User: The target is an archaeal ferrous iron transporter FeoA-like domain-containing protein: MMPLTIVTEGGECKVRSVRKTKTAPRLREMGFVDTAPLKVLSCNSAGVIVDLNGVRLALCRELASQIMVSC

The starting nanobody, numbered sequentially along its chain, is: QVQLQESGGGLVQAGGSLRLSCAASGRTFSIDVVGWFRQAPGKEREFVAAVRMRSGDTYNADSVKGRFTISRDNAKNTVSLQMNSLKPEDTAVYYCAASLRRYSGSKPFAYWGQGTQVTVSS

The two are predicted to dock like this:
């Protein structure tokens, strides 16, 4: 299990958990829930763009670091 | 291909420090991320810390934040993990792993070292 922020572009993963922060409910509402399939489309120091269940989402580095995945 | 070799493991008392090194050889110019993972007996391998080799951006697991510091030396193709304030629960085999920058459909971390044992006694 690893933070989303270290996954190389093209990585295909599953969401495992979201860190317990103020933003956790919003992240879960966006679809970051256990077993949700995720592909990293691009990443840089500012954040990541992912395909989450077929939906493209952009996350800043801070939010992305709160999402734990398995690849 | 990339080869990784860990060093610096050993036995240390709780509260002590160790510094692990990961030496990379081969096609090192392709490396995107170098990470440290650890595995205690009977547990799943878990993420510890990582660095993006080109940017120097670092990432730490919550369990080690404030105690462990990852750093890189691109000239020597090495990555170090400074481990301070060690606890018995830090006891594990520590692995260095690398991912490559390419588009590739390969696994995020395709290259792994043999591992180095860290034992923290109370």
């Amino acid at each position: 299990m690893m933070p989303l922020t270290i996954v190389t572009e093209g990585g295909e993963c599953k969401v495992r958990s979201v860190r317990k922060t103020k933003t956790a409910p919003r992240l879960r509402e966006m679809g970051f829930v256990d077993t949700a399939p995720l592909k990293v489309l691009s990443c840089n120091s500012a954040g990541v763009i992912v395909d989450l269940n077929g939906v493209r989402l952009a996350l800043c580095r801070e939010l992305a670091s709160q999402i734990m995945v398995s690849c | 291909q990339v080869q990784l070799q860990e060093s610096g493991g050993g036995l240390v008392q709780a509260g002590g420090s160790l510094r692990l090194s990961c030496a990379a050889s081969g096609r090192t110019f392709s490396i995107d991320v170098v990470g440290w993972f650890r595995q205690a007996p009977g547990k799943e391998r878990e993420f510890v810390a990582a660095v993006r080799m080109r940017s120097g951006d670092t990432y730490n697991a919550d369990s080690v934040k404030g105690r462990f510091t990852i750093s890189r030396d691109n000239a020597k193709n090495t990555v170090s993990l400074q481990m301070n304030s060690l606890k018995p629960e830090d006891t594990a085999v520590y692995y260095c792993a690398a991912s490559l920058r390419r588009y590739s459909g390969s696994k995020p971390f395709a290259y792994w070292g043999q591992g180095t044992q860290v034992t923290v006694s109370s």

Advisor: Every structure and effect discussed here is a prediction, and none comes from a binding measurement.

User: What does Phe109 to Val do in the nanobody's CDR3?

Advisor: It is expected to reduce affinity. Phe109 packs against the target's Met2 and Ile6, whereas the mutant has no reliable binding pose. Valine is also hydrophobic, but probably too short to cover that patch.

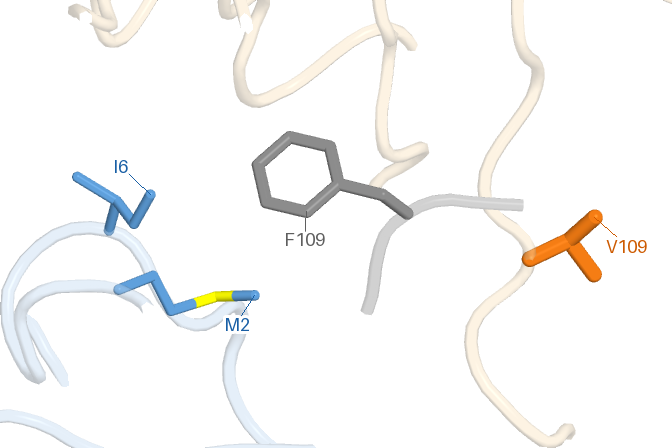
Phe109 to Val, laid onto the earlier design's pose near Met2 and Ile6, with the old side chain gray, the new one orange and target residues blue. Each close-up shows one of several predicted models, with close polar atoms joined by dashes; the text counts only contacts that most of the models share.

User: And Arg52 to Lys, in CDR2?

Advisor: The edit is predicted to be tolerated, with no real gain. Lysine, likewise long and positive, keeps arginine's hydrogen bond to the backbone of target Thr5, although binder Thr58 loses its backbone hydrogen bond to target Arg61. The starting design remains the incumbent.

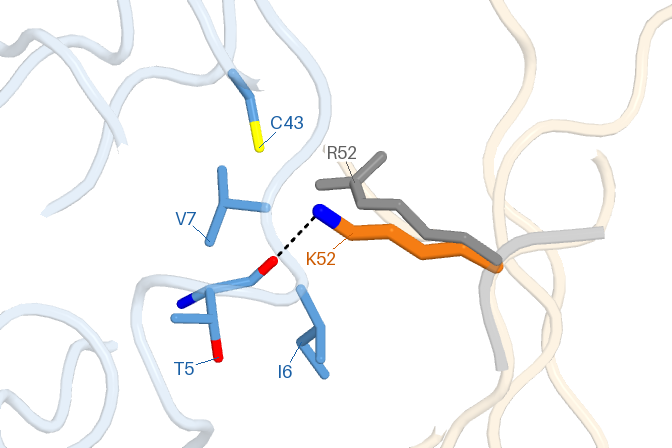
Arg52 to Lys, with target Thr5, Ile6, Val7 and Cys43.

User: What about Asp57 to Glu in CDR2, with Ser104 to Thr and Phe109 to Tyr in CDR3?

Advisor: This mutant ranks far lower and cannot be placed on the target with confidence. Asp57 only grazes target Ser45 and Arg61, and Ser104 has no lasting contact. That makes a new hydroxyl beside the target's hydrophobic Met2 and Ile6 a plausible culprit, but the edits are not separated.

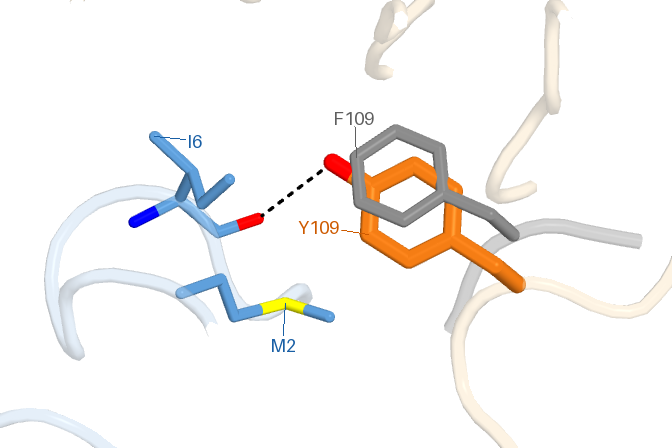
Phe109 to Tyr, with target Met2 and Ile6.

User: How does Tyr103 to Ser fare, in CDR3?

Advisor: It is expected to enhance affinity, and the mutant becomes the incumbent. The contacts do not explain why: both side chains merely brush target Glu9 and Gly10, and binder Ser99 loses its hydrogen bond to target Thr8.

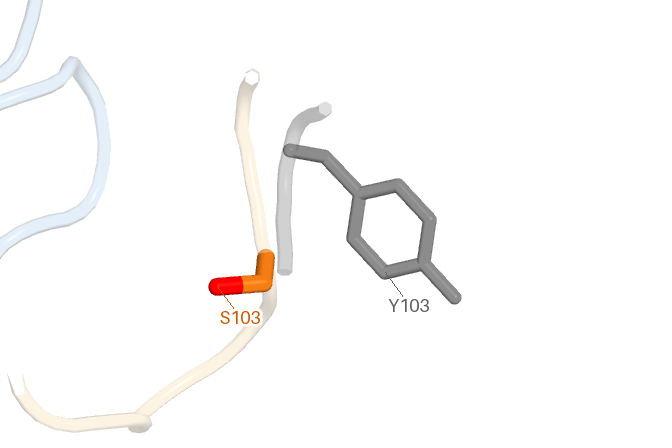
Tyr103 to Ser, with no target residue close enough to be drawn.

User: Suppose the incumbent takes Arg52 to Gly, Ser99 to Phe and Phe109 to Tyr.

Advisor: Together they are predicted to be severely damaging. Arg52 now hydrogen-bonds to the backbone of target Thr5 and Val7, and glycine leaves that space empty. Phenylalanine adds bulk where CDR3's Ser99 skims target Thr8, and tyrosine again brings a hydroxyl to the hydrophobic patch. No dependable pose emerges, and any of these could be responsible.

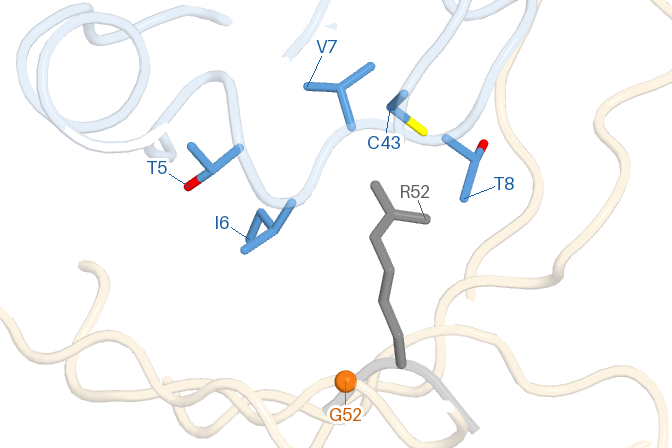
Arg52 to Gly, with target Thr5 through Thr8 and Cys43.

User: And Arg52 to Ser with Leu100 to Val?

Advisor: The pair ranks far lower, with its placement unresolved. Leu100, in CDR3, has only marginal contact with target Thr8, while serine probably cannot reach the target backbone that Arg52 holds. Considered alongside glycine and lysine, this suggests that position 52 needs length, though neither short residue appears alone.

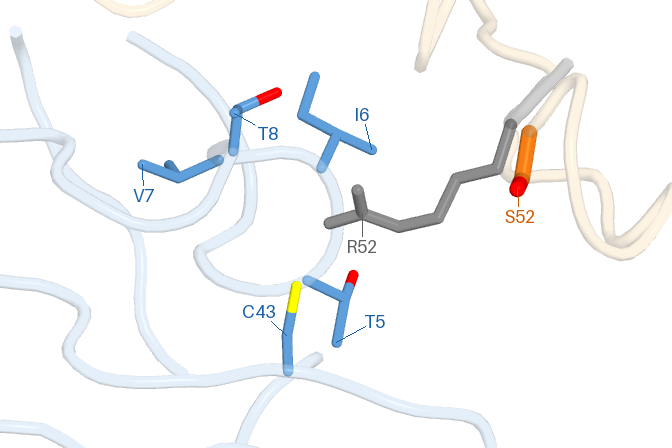
Arg52 to Ser, with target Thr5 through Thr8 and Cys43.

User: What does Phe109 to Val do now that Ser103 is present?

Advisor: Here it is expected to reduce affinity sharply. The packing of Phe109 on target Met2 and Ile6 again gives way to an uncertain pose. Since this is a lone edit, it points directly to position 109 as an anchor.

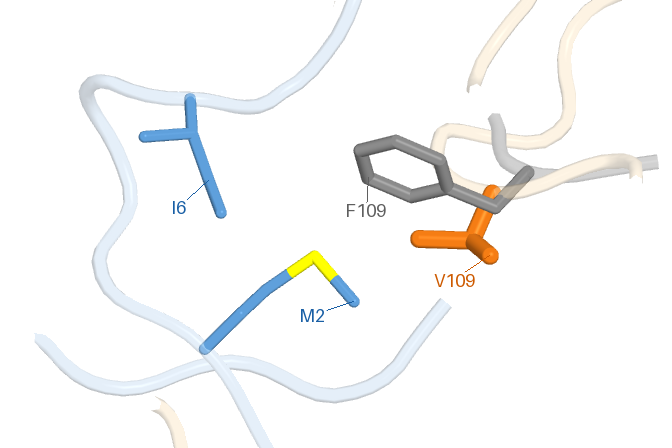
Phe109 to Val, with target Met2 and Ile6.

User: What about Asp32 to Asn and Val33 to Ile in CDR1, plus Ser103 to Tyr?

Advisor: The combination is predicted to be very damaging, and no convincing complex forms in the model. Asp32 packs on and hydrogen-bonds to target Thr8, and an uncharged amide may accept that bond less well. Val33 lies at the edge of target Ile6 and Thr8, and Tyr103 undoes the earlier gain. The blame cannot be divided from this mutant alone.

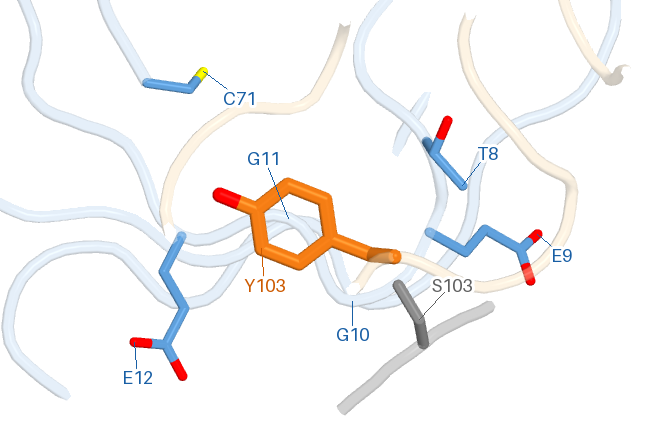
Ser103 to Tyr, with target Thr8 through Glu12 and Cys71.

User: Next, Tyr59 to Thr in CDR2 and Pro108 to Phe in CDR3?

Advisor: This mutant ranks far lower and lacks a trustworthy pose. Tyr59 rests on the target's helical Thr5, Ile6 and Arg61, while Pro108 fits against target Val7 and Cys71. Threonine offers much less surface, and phenylalanine replaces a compact, rigid ring with a bulky side chain, so either could spoil the fit.

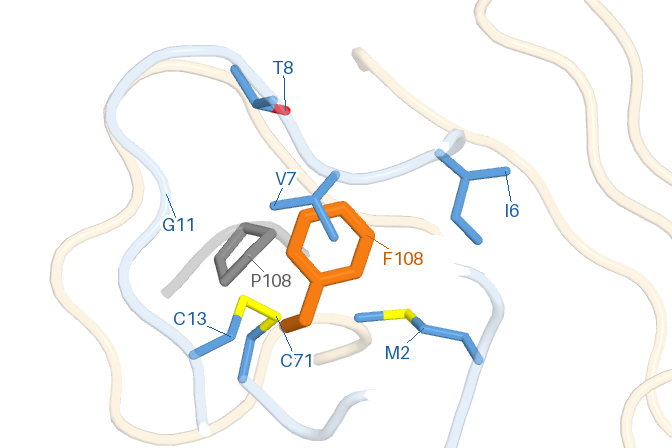
Pro108 to Phe, with target residues including Val7, Cys13 and Cys71.

User: What if Asp32 to Asn and Ser103 to Tyr come without the edit at Val33?

Advisor: They are still expected to reduce affinity greatly, and the pose remains undetermined, so Ile33 is not needed for the loss. The starting design has a defined interface with Tyr103, and this mutant differs from it only by Asn32. That suggests an acid suits the spot beside target Thr8 better than an amide does.

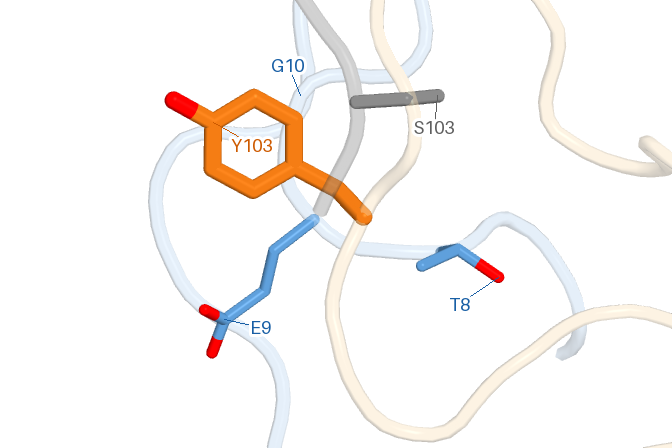
Ser103 to Tyr, with target Thr8, Glu9 and Gly10.

User: How about Ser99 to Thr with Pro108 to Arg?

Advisor: A large drop in rank follows, with no settled pose. Arginine puts a long, charged chain where proline packs on target Val7 and Cys71, and threonine adds a branch near target Thr8. Losing the proline seems the more disruptive edit, but that is an inference.

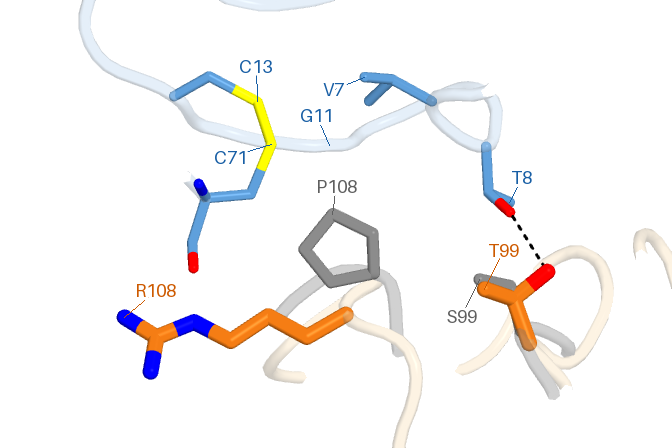
Pro108 to Arg and Ser99 to Thr, with target residues including Val7, Thr8 and Cys71.

User: And Ser99 to Asn with Arg102 to Asn, both in CDR3?

Advisor: The mutant ranks lower. Asn99 gains a hydrogen bond to target Thr8, but Asn102 only skims that residue and gives up arginine's salt bridge with target Glu9. Framework Phe47 also stops packing on target Met2. It is unclear which change matters most, but an added hydrogen bond does not guarantee a gain.

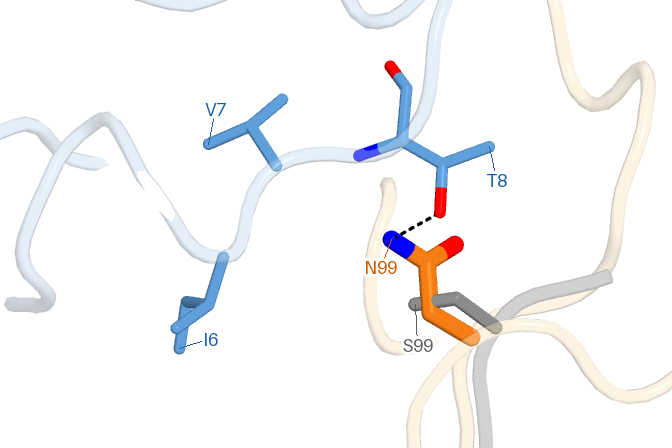
Ser99 to Asn, with target Ile6, Val7 and Thr8.

User: What does Phe109 to Leu do?

Advisor: It is predicted to be tolerated, ranking about level with the incumbent, which stays. Leucine keeps the packing on target Met2 but not on Ile6. Set against valine, this suggests that hydrophobic reach matters more here than an aromatic ring.

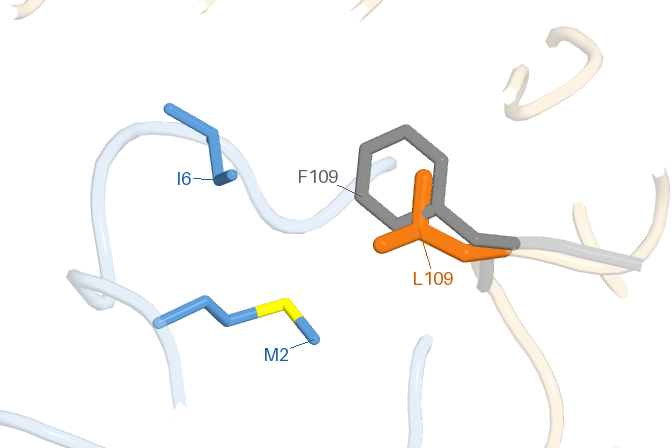
Phe109 to Leu, with target Met2 and Ile6.

User: And Asp57 to Ile with Phe109 to Tyr?

Advisor: These are expected to reduce affinity, and the binding arrangement becomes uncertain. Isoleucine removes a negative charge from the vicinity of target Arg61, while tyrosine adds polarity beside target Met2 and Ile6. Every mutant with Tyr109 ranks lower, which is suggestive, although it always comes with other edits.

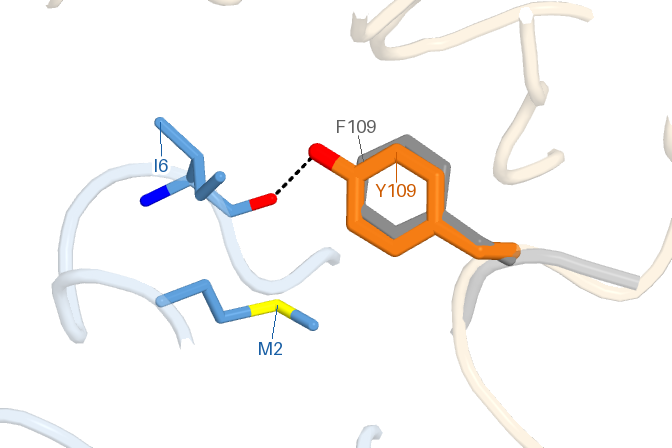
Phe109 to Tyr, with target Met2 and Ile6.

User: What happens with Ser99 to Ala and Ser106 to Gly in CDR3?

Advisor: The pair is predicted to be advantageous and gives a new incumbent. Ala99, like serine, hardly meets target Thr8, but Gly106 forms a backbone-to-backbone hydrogen bond with target Glu12, where Ser106 has no stable contact. The backbones of binder Leu100 and Arg101 now bond to target Thr8 and Glu9 respectively, and Ser103 bonds to the Thr8 backbone.

Meanwhile, binder Asp32 loses its hydrogen bond to target Thr8, and Arg52 its bond to target Val7. Glycine's flexibility may let CDR3 settle along the target's loop and strand, though neither edit can take sole credit.

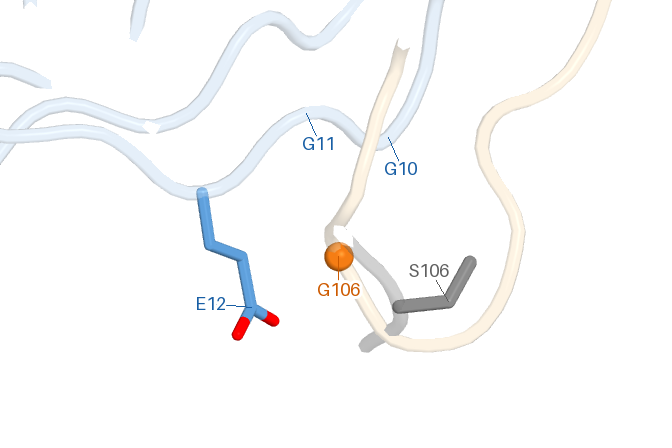
Ser106 to Gly, with target Gly10, Gly11 and Glu12.

User: From there, what about Tyr59 to Arg and Ser103 to Asp?

Advisor: The mutant ranks far lower, with no credible pose. Ser103 now hydrogen-bonds with target Thr8, Glu9 and Gly11, largely through their backbone, and packs on Gly10. Aspartate lacks its hydroxyl donor and brings negative charge near Glu9. Arginine, in turn, replaces the ring lying on target Thr5 and Ile6. Either edit could account for the loss.

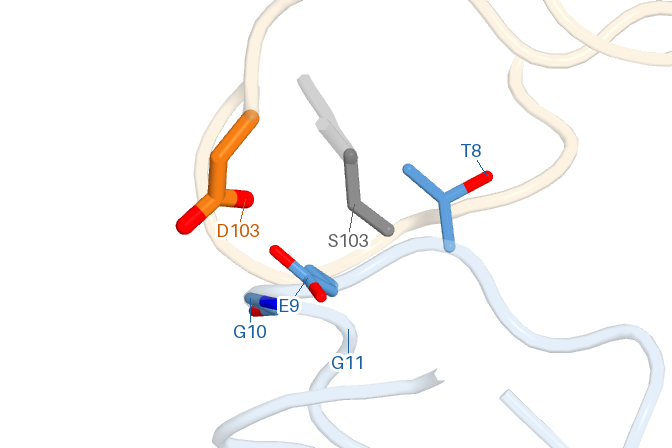
Ser103 to Asp, with target Thr8 through Gly11.

User: And Asp32 to Glu alone?

Advisor: It is expected to enhance affinity, so it is carried forward. Both residues pack on target Thr8, and the contacts show no reason for the gain. Glutamate keeps the charge that asparagine removes, and its extra length may simply fit better.

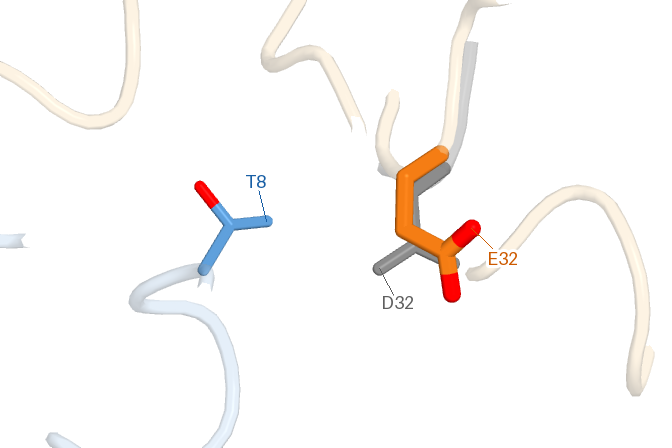
Asp32 to Glu, with target Thr8.

User: How do Arg102 to Val and Gly105 to Arg fare in CDR3?

Advisor: They are predicted to be tolerated, and the incumbent stays. Val102 gives up the salt bridge with target Glu9 and only grazes it and Thr8. Position 105 has no persistent contact either way, and binder Asp57 stops packing on target Arg61. The Glu9 salt bridge therefore looks dispensable, unless Arg105 compensates indirectly.

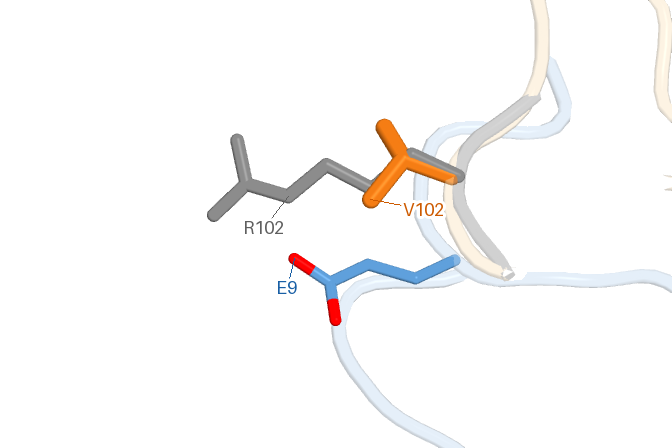
Arg102 to Val, with target Glu9.

User: What about Arg52 to Leu and Ser55 to Asp in CDR2, together with Arg102 to Val?

Advisor: This mutant ranks higher and becomes the incumbent. Leu52 trades the hydrogen bond to the target's Thr5 backbone for packing on Ile6, suggesting that this position needs a sizeable side chain but not a charge. Asp55 forms a salt bridge with target Arg61 where serine has no consistent contact, and Val102 again forgoes the one with target Glu9.

Elsewhere, binder Tyr59 gains packing on target Ser65. Binder Glu44 loses a salt bridge with target Arg16, Phe47 a backbone bond with target Met1, and Asp57 its packing on Arg61. The CDR2 edits are the likelier source of the gain, but neither is isolated.

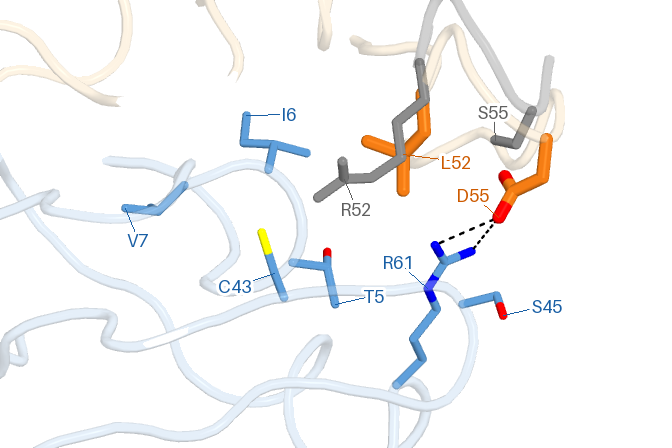
Arg52 to Leu and Ser55 to Asp, with target residues including Thr5, Ile6 and Arg61.

User: Which design is best overall?

Advisor: That last mutant, which ranks far higher than the start and has a confidently predicted interface. It carries Glu32, Leu52, Asp55, Ala99, Val102, Ser103 and Gly106: QVQLQESGGGLVQAGGSLRLSCAASGRTFSIEVVGWFRQAPGKEREFVAAVLMRDGDTYNADSVKGRFTISRDNAKNTVSLQMNSLKPEDTAVYYCAAALRVSSGGKPFAYWGQGTQVTVSS

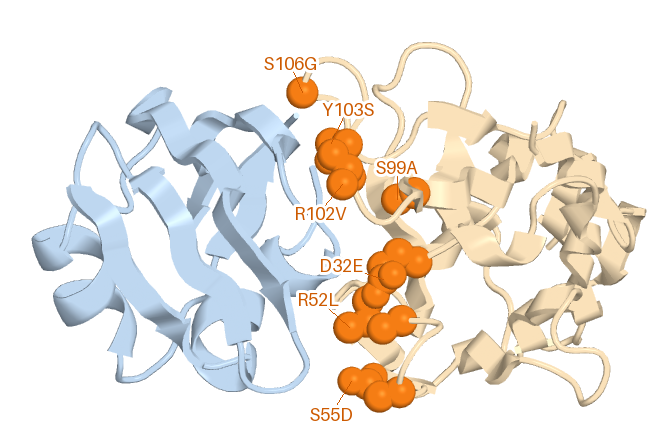
The whole final complex, with the target pale blue, the binder pale orange and the side chains that differ from the start as orange spheres.

User: What does this target want from a binder?

Advisor: The predictions favor a hydrophobic cover over the target's Met2, Pro3, Thr5, Ile6 and Val7, supplied by binder Phe37, Phe47, Ala50, Leu52, Tyr59, Pro108 and Phe109. Position 109 suits phenylalanine or leucine, and position 52 leucine or a long basic residue.

Along target Thr8 to Glu12, they favor a CDR3 that lies close enough for backbone hydrogen bonds, with small residues at 99, 103 and 106, especially Ser103. Acidic binder residues complete the interface: Glu32 against target Thr8, Asp55 and Asp57 pairing with target Arg61, and Asp62 with target Arg19, although binder Lys65 leaves a like charge nearby. A salt bridge to target Glu9 appears optional.

The clearest things to avoid are valine at 109 and asparagine at 32. On the less direct evidence of combined edits, the predictions also disfavor tyrosine at 109, very short residues at 52, larger ones at 99, aspartate at 103, and replacing Tyr59 or Pro108.